Scientist: The site on this DUF1667 domain-containing protein from Eubacteriales mixes small hydroxyl side chains, exposed hydrophobic groups and positive charges. How does a 63-residue minibinder cover the greasy parts while giving the polar ones partners?

The target is: MEKKELICVGCPLGCVVNVELEEGVIKNISGYSCKRGVTYAQKEITNPARIVTSTIKVEGGEKPLVSVKTKQNVPKNSIFQCMDDIRNVVARAPITAGDVLIENVAETGVEVVATKDVGIDVGTST

The starting binder is: SPSEEELKELGRAVALSVAKEYGVEDPDMLAKLEKLGEEIAIAFDDPDEVSDAVYNNAYMEIR

Predicted starting complex, target first:
Amino acid sequence: MEKKELICVGCPLGCVVNVELEEGVIKNISGYSCKRGVTYAQKEITNPARIVTSTIKVEGGEKPLVSVKTKQNVPKNSIFQCMDDIRNVVARAPITAGDVLIENVAETGVEVVATKDVGIDVGTST
Amino acid sequence: SPSEEELKELGRAVALSVAKEYGVEDPDMLAKLEKLGEEIAIAFDDPDEVSDAVYNNAYMEIR
């Protein structure tokens, strides 16, 4: 009997979801407050591909971070490496939504793209 | 649509929820995680994206 504890990311409460496994088969899911918690736990356990959402540091920008996402789903077992790659990148302003900031994240062949604009910080140029 | 302050509050709450999951009680780390949650939150307009991004980054800080 394996037991896993997951935090649901489907709502701001961050409910803790407990999953019990036997030989890789889900036997029980508990601790959830809503259906999203059950769905999330099932996806995490079956190792589904999904979009990774995060931020990248911006130098010279109006904001210190830019929102990013993987352009396509990445396998669950690659998400940790995706996050590690993302956290080690620094982009330079200006950034435009759609800009490719990582071409091949975690060697998955998937791009990481900016999802918002970040303009140049003009307050420091003088 | 949520205000910037509402998104920051969400970011803080998600970061602290992750800390709670992993038994983090160090006040300095909790303050760091709250600040991280706030900083990430202002990069987004969508609460679901805030929750996702803050969770991912808080977990990376704790592991």

Colleague: Mostly through its third helix and the preceding loop, with the first helix reaching target Ile7 and Pro12. All structures and binding changes here are computed, not measured. Each variant edits the best binder so far, which we call the baseline.

Scientist: Is the binder worse after E21R/F44L/Y59P/E61R than at the start?

Colleague: Yes, it is predicted to bind far worse. In the baseline, binder Glu21 rests against target Ile7, binder Phe44 against target Thr53, Thr55 and Ser67, and binder Tyr59 against target Phe80, while binder Glu61 pairs with target Arg87. The variant cannot be placed reliably. Proline may disrupt the third helix and the arginine at 61 may repel Arg87, but no edit is isolated.

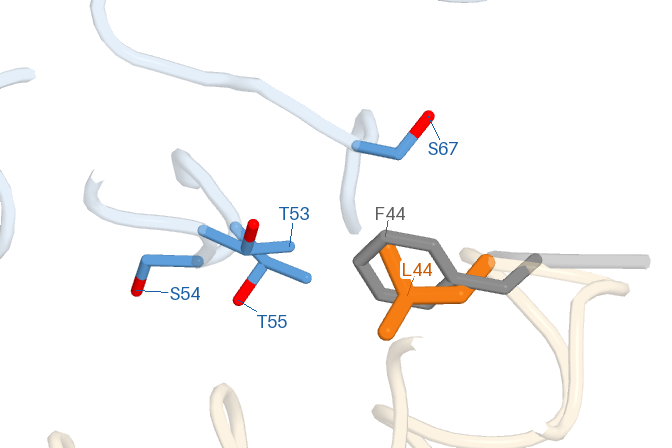
F44L is laid onto the earlier design's pose near target Thr53, Ser54, Thr55 and Ser67, with the old side chain gray, the new one orange and target residues blue. The close-ups each come from a single predicted structure, whose polar contacts are dashed; the text counts only contacts that most of the models share.

Scientist: Consider L10Y/S17G/D48L/Y55M. Does it raise, lower or preserve binding?

Colleague: It preserves predicted binding, so the baseline stays. Binder Tyr10 keeps the leucine's contact with target Pro12 and adds Cys11. Binder Leu48 lies against target Arg36, and binder position 55 trades target Val9 for Tyr40. These shifts may be minor, or may cancel.

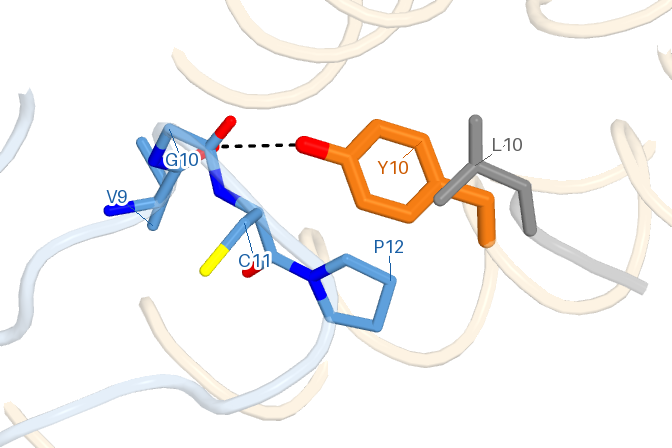
L10Y is shown with target Val9, Gly10, Cys11 and Pro12.

Scientist: Is the effect of F44H on affinity positive, negative or null?

Colleague: Strongly negative, in the prediction. The binder's phenyl ring covers target Thr53, Thr55 and Ser67, and with histidine no dependable arrangement emerges. Threonines offer methyl groups as well as hydroxyls, so this strand surface may prefer the larger, less polar ring.

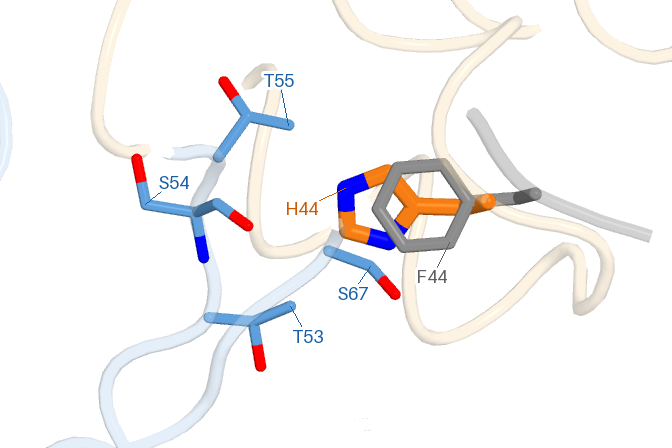
F44H is shown with target Thr53, Ser54, Thr55 and Ser67.

Scientist: Is E61D likely to harm binding?

Colleague: No, it is predicted to help, and it joins the baseline. Binder Asp61, in the third helix, keeps the salt bridge to target Arg87, and binder Asn57 gains a hydrogen bond to the same arginine. Being one methylene shorter, aspartate plausibly holds Arg87 where both partners can reach it.

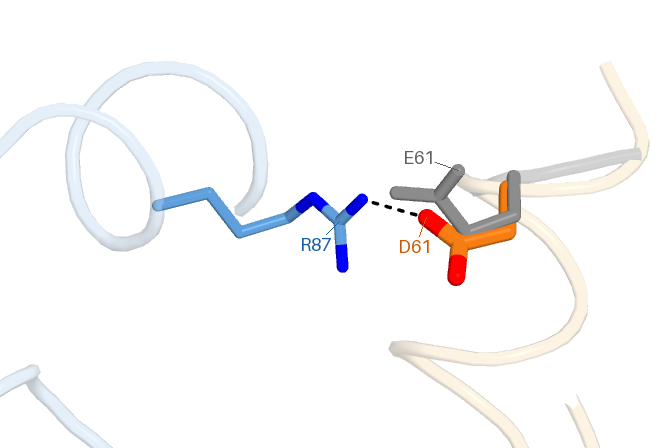
E61D is shown with target Arg87.

Scientist: Does L16I/I42E/M60A/D61E make a worse binder than this baseline?

Colleague: Yes, modelled binding is weaker. Binder Met60 spans target Phe80, Met83, Asp84 and Arg87, whereas alanine reaches only Met83 and Arg87, with a backbone hydrogen bond to the latter. Binder Asn57 also loses its bond to Arg87. Reduced packing may matter, but undoing E61D could explain the decline by itself.

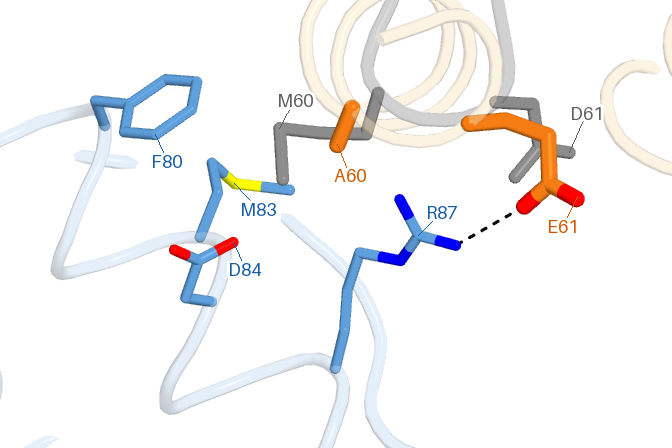
M60A/D61E is shown with target Phe80, Met83, Asp84 and Arg87.

Scientist: Take L10F/K20T/A43K/D48E. Is binding raised, lowered or preserved?

Colleague: Predicted binding is sharply lowered, leaving no trustworthy placement. Of the original binder residues, only Ala43 stays near the target in the baseline, brushing its Thr55, Leu65, Ser67 and Lys116. A lysine there might crowd the strands and repel Lys116, though the other edits could contribute.

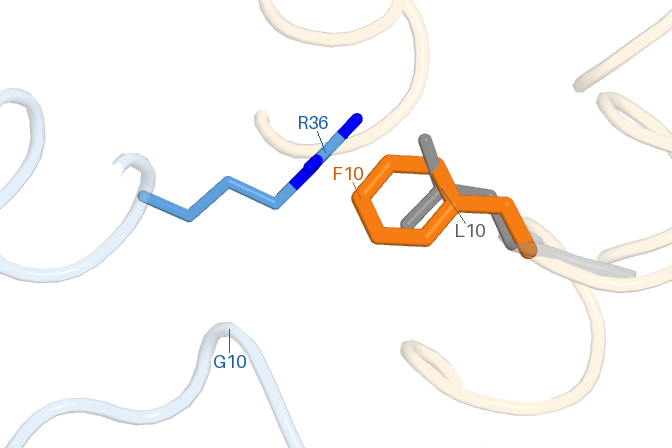
L10F is laid onto the earlier design's pose near target Gly10 and Arg36.

Scientist: Is V14F/S17T/A53E/N57D positive, negative or null for affinity?

Colleague: The computed effect is very negative, and the new contacts are too uncertain to read. In the baseline, binder Ala53 fits against target Thr53 and Ser54, and binder Asn57 hydrogen-bonds to target Ser54 and Arg87. Glutamate may force charge into a tight space, and aspartate lacks asparagine's donor group. Either is a possible cause.

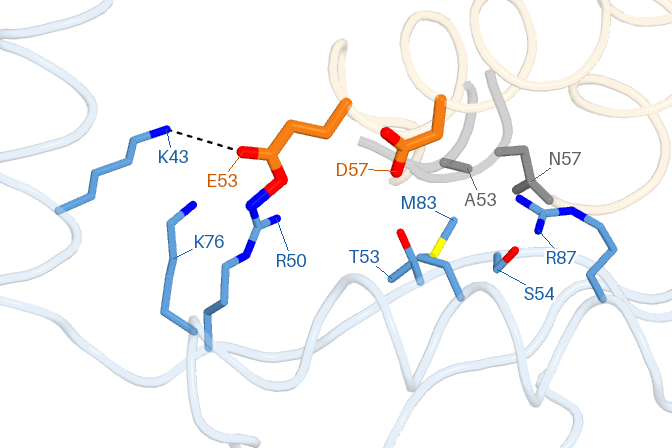
A53E/N57D is shown with target residues including Thr53, Ser54, Met83 and Arg87.

Scientist: Is P47A likely to be harmful?

Colleague: No, it is expected to be neutral, and it is not kept. Binder Pro47, early in the third helix, only grazes target Arg36, and alanine makes no lasting contact. There seems to be little to lose.

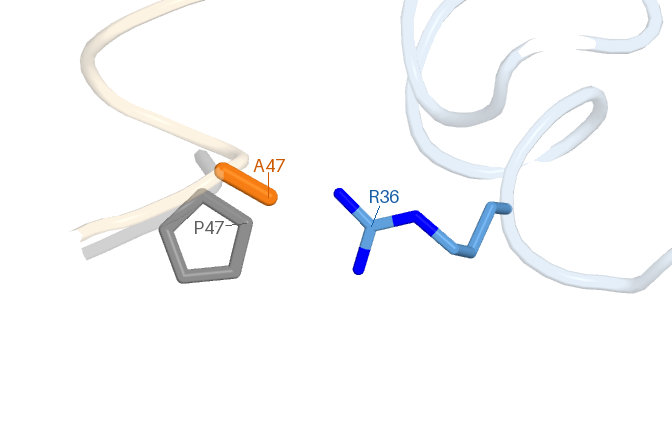
P47A is shown with target Arg36.

Scientist: Is the binder worse with S17T alone?

Colleague: No, it is predicted to bind about the same, so serine stays. Binder Ser17, in the first helix, has no consistent partner, while threonine meets target Ile7 and Val9. Added contact need not mean added affinity. This also suggests that S17T alone does not explain the loss with V14F/S17T/A53E/N57D.

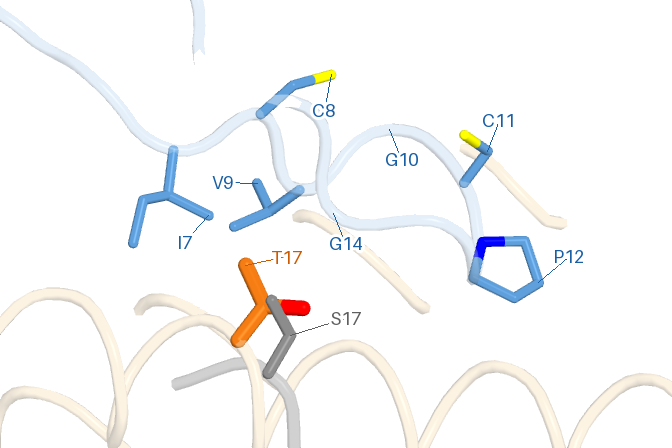
S17T is shown with target residues including Ile7, Val9 and Pro12.

Scientist: Consider D61T. Does it raise, lower or preserve binding?

Colleague: It lowers predicted binding greatly. Binder Thr61 only skims target Arg87, so the salt bridge goes, along with the hydrogen bond from binder Asn57. Together with the glutamate result, this suggests that both charge and reach matter: glutamate offers the charge, threonine a short side chain, and aspartate both.

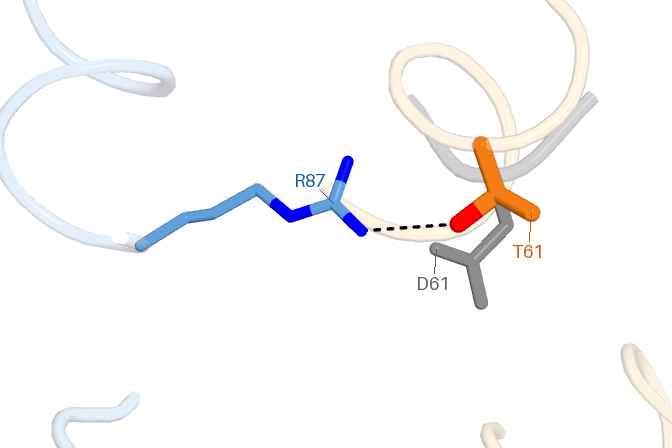
D61T is shown with target Arg87.

Scientist: Is the effect of S17E positive, negative or null?

Colleague: Null, as modelled, and the baseline stands. Neither serine nor glutamate at binder position 17 engages the target consistently. The added charge can presumably remain in water, where it costs little.

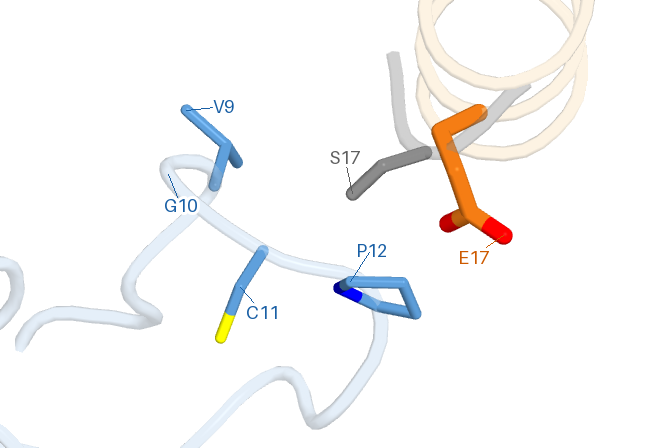
S17E is shown with target Val9, Gly10, Cys11 and Pro12.

Scientist: Is S17L/A43S/S51E/A53T likely to hurt binding?

Colleague: Yes, the predicted harm is large, with no reliable bound arrangement. Binder Ser17 and Ser51 have no regular partners in the baseline, but binder Ala43 skirts the target's strands and binder Ala53 sits against target Thr53 and Ser54. Larger, hydroxyl-bearing replacements may fit poorly there, although the edits cannot be separated.

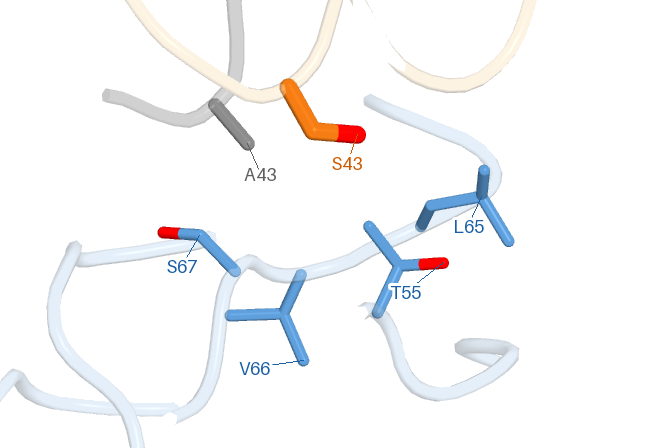
A43S is shown with target Thr55, Leu65, Val66 and Ser67.

Scientist: Does N56H leave the binder worse than the baseline?

Colleague: Yes, it is predicted to bind worse. Binder Asn56, in the third helix, hydrogen-bonds to the backbone of target Thr53 and leans on target Met83. Histidine keeps the packing but loses the bond. A strand backbone has little freedom to adjust, so the amide's geometry probably matters.

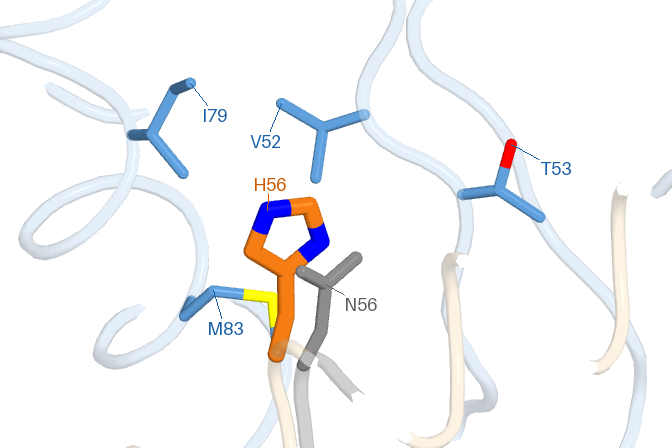
N56H is shown with target Val52, Thr53, Ile79 and Met83.

Scientist: What about E49F: does it raise, lower or preserve binding?

Colleague: It lowers computed binding by a wide margin. Binder Glu49, in the third helix, hardly reaches target Thr53, while phenylalanine settles against it. The contacts do not explain this loss.

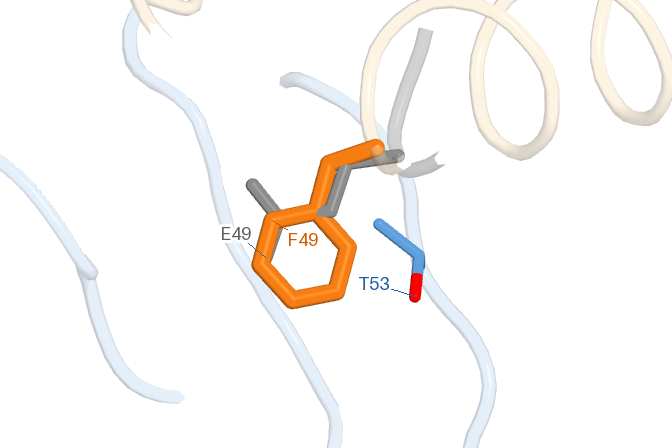
E49F is shown with target Thr53.

Scientist: With Asp61 now in the binder, is F44H positive, negative or null?

Colleague: Again strongly negative for predicted affinity. This time binder His44 can be placed, and it keeps target Ser67 while losing Thr53 and Thr55. That supports the inference that covering those threonines is the phenylalanine's main contribution.

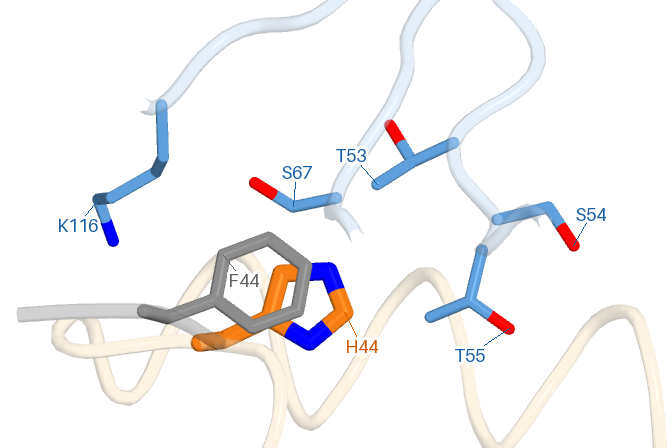
F44H is shown with target Thr53, Ser54, Thr55, Ser67 and Lys116.

Scientist: Is S17A/E21K/E39L/I42L likely to be harmful?

Colleague: No, it is predicted to be beneficial, and all four edits enter the baseline. Binder Lys21, in the first helix, lies against target Ile7, and binder Leu39, in the second, against target Leu65, where the glutamates make only glancing contact. Leucine and the hydrocarbon stem of lysine plausibly suit these nonpolar partners better. Binder Ala17 has no lasting contact, and binder Leu42 just brushes target Lys63, as isoleucine does. The credit belongs to the set.

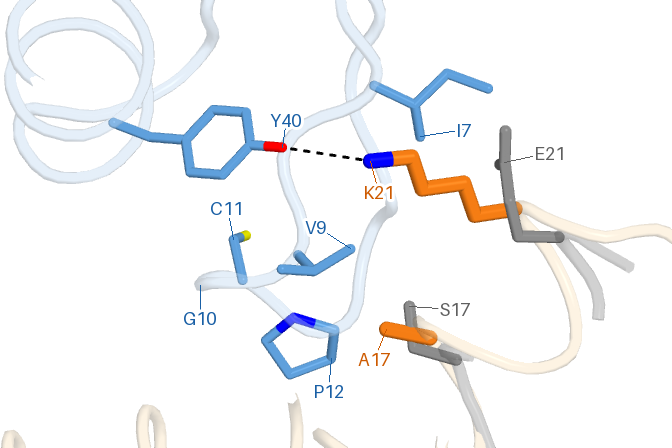
S17A/E21K is shown with target residues including Ile7, Val9, Pro12 and Tyr40.

Scientist: Is the binder any worse after P27E?

Colleague: No, predicted binding is about the same, and the edit is not kept. Binder position 27, in the second helix, holds no contact with either side chain. Binder Ala43 comes to rest on target Ser67, without evident benefit.

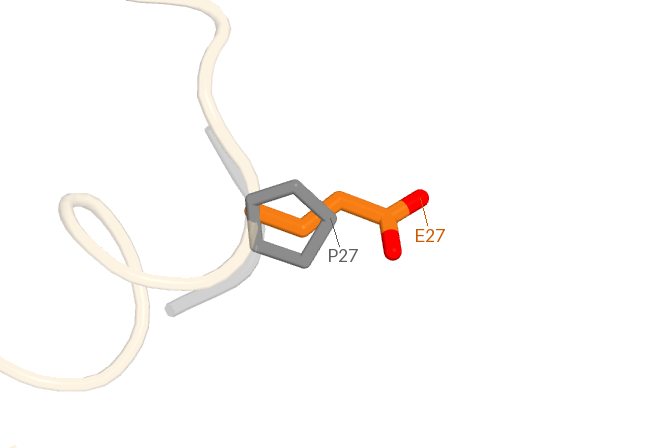
P27E is shown with no target residue close enough to be drawn.

Scientist: Which design is best overall?

Colleague: The one carrying S17A/E21K/E39L/I42L/E61D, which is predicted to bind far better than the start, with a confidently modelled interface.

Its sequence is: SPSEEELKELGRAVALAVAKKYGVEDPDMLAKLEKLGELIALAFDDPDEVSDAVYNNAYMDIR

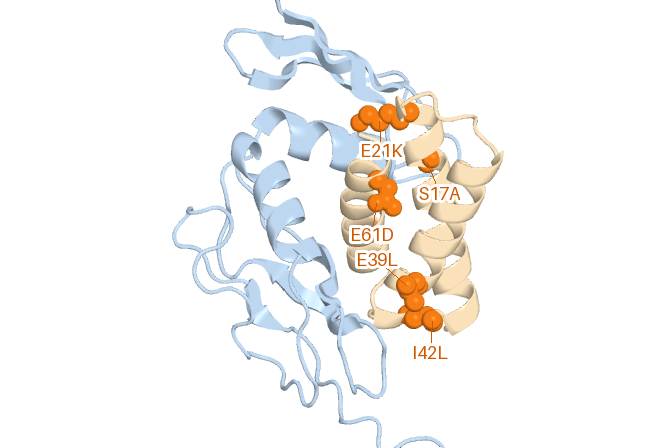
The whole final complex is shown with the target pale blue, the binder pale orange and the side chains that differ from the start as orange spheres.

Scientist: So what does this target want from a binder?

Colleague: Along the strands, the predictions favor a nonpolar aromatic ring, binder Phe44, over target Thr53, Thr55 and Ser67, and an amide, binder Asn56, bonded to the backbone of target Thr53. At target Arg87 they favor a short acid, binder Asp61, with binder Asn57 linking that arginine to target Ser54.

Grouped edits give weaker support for small side chains at binder positions 43 and 53, a long hydrophobic one at 60 against target Phe80 and Met83, and hydrocarbon surface at 21 and 39 facing target Ile7 and Leu65. The final model also pairs binder Asp45 and Asp48 with target Lys116 and Arg36 respectively, though no variant isolates those salt bridges.

The predictions disfavor histidine at binder position 44 or 56, threonine at 61 and phenylalanine at 49. Proline late in the third helix and positive charge facing target Arg87 or Lys116 are suspect too, on evidence from combined edits only. Binder positions 17, 27 and 47 tolerate the single edits tried, so there is some freedom at the edges, but extra contact there does not by itself improve predicted binding.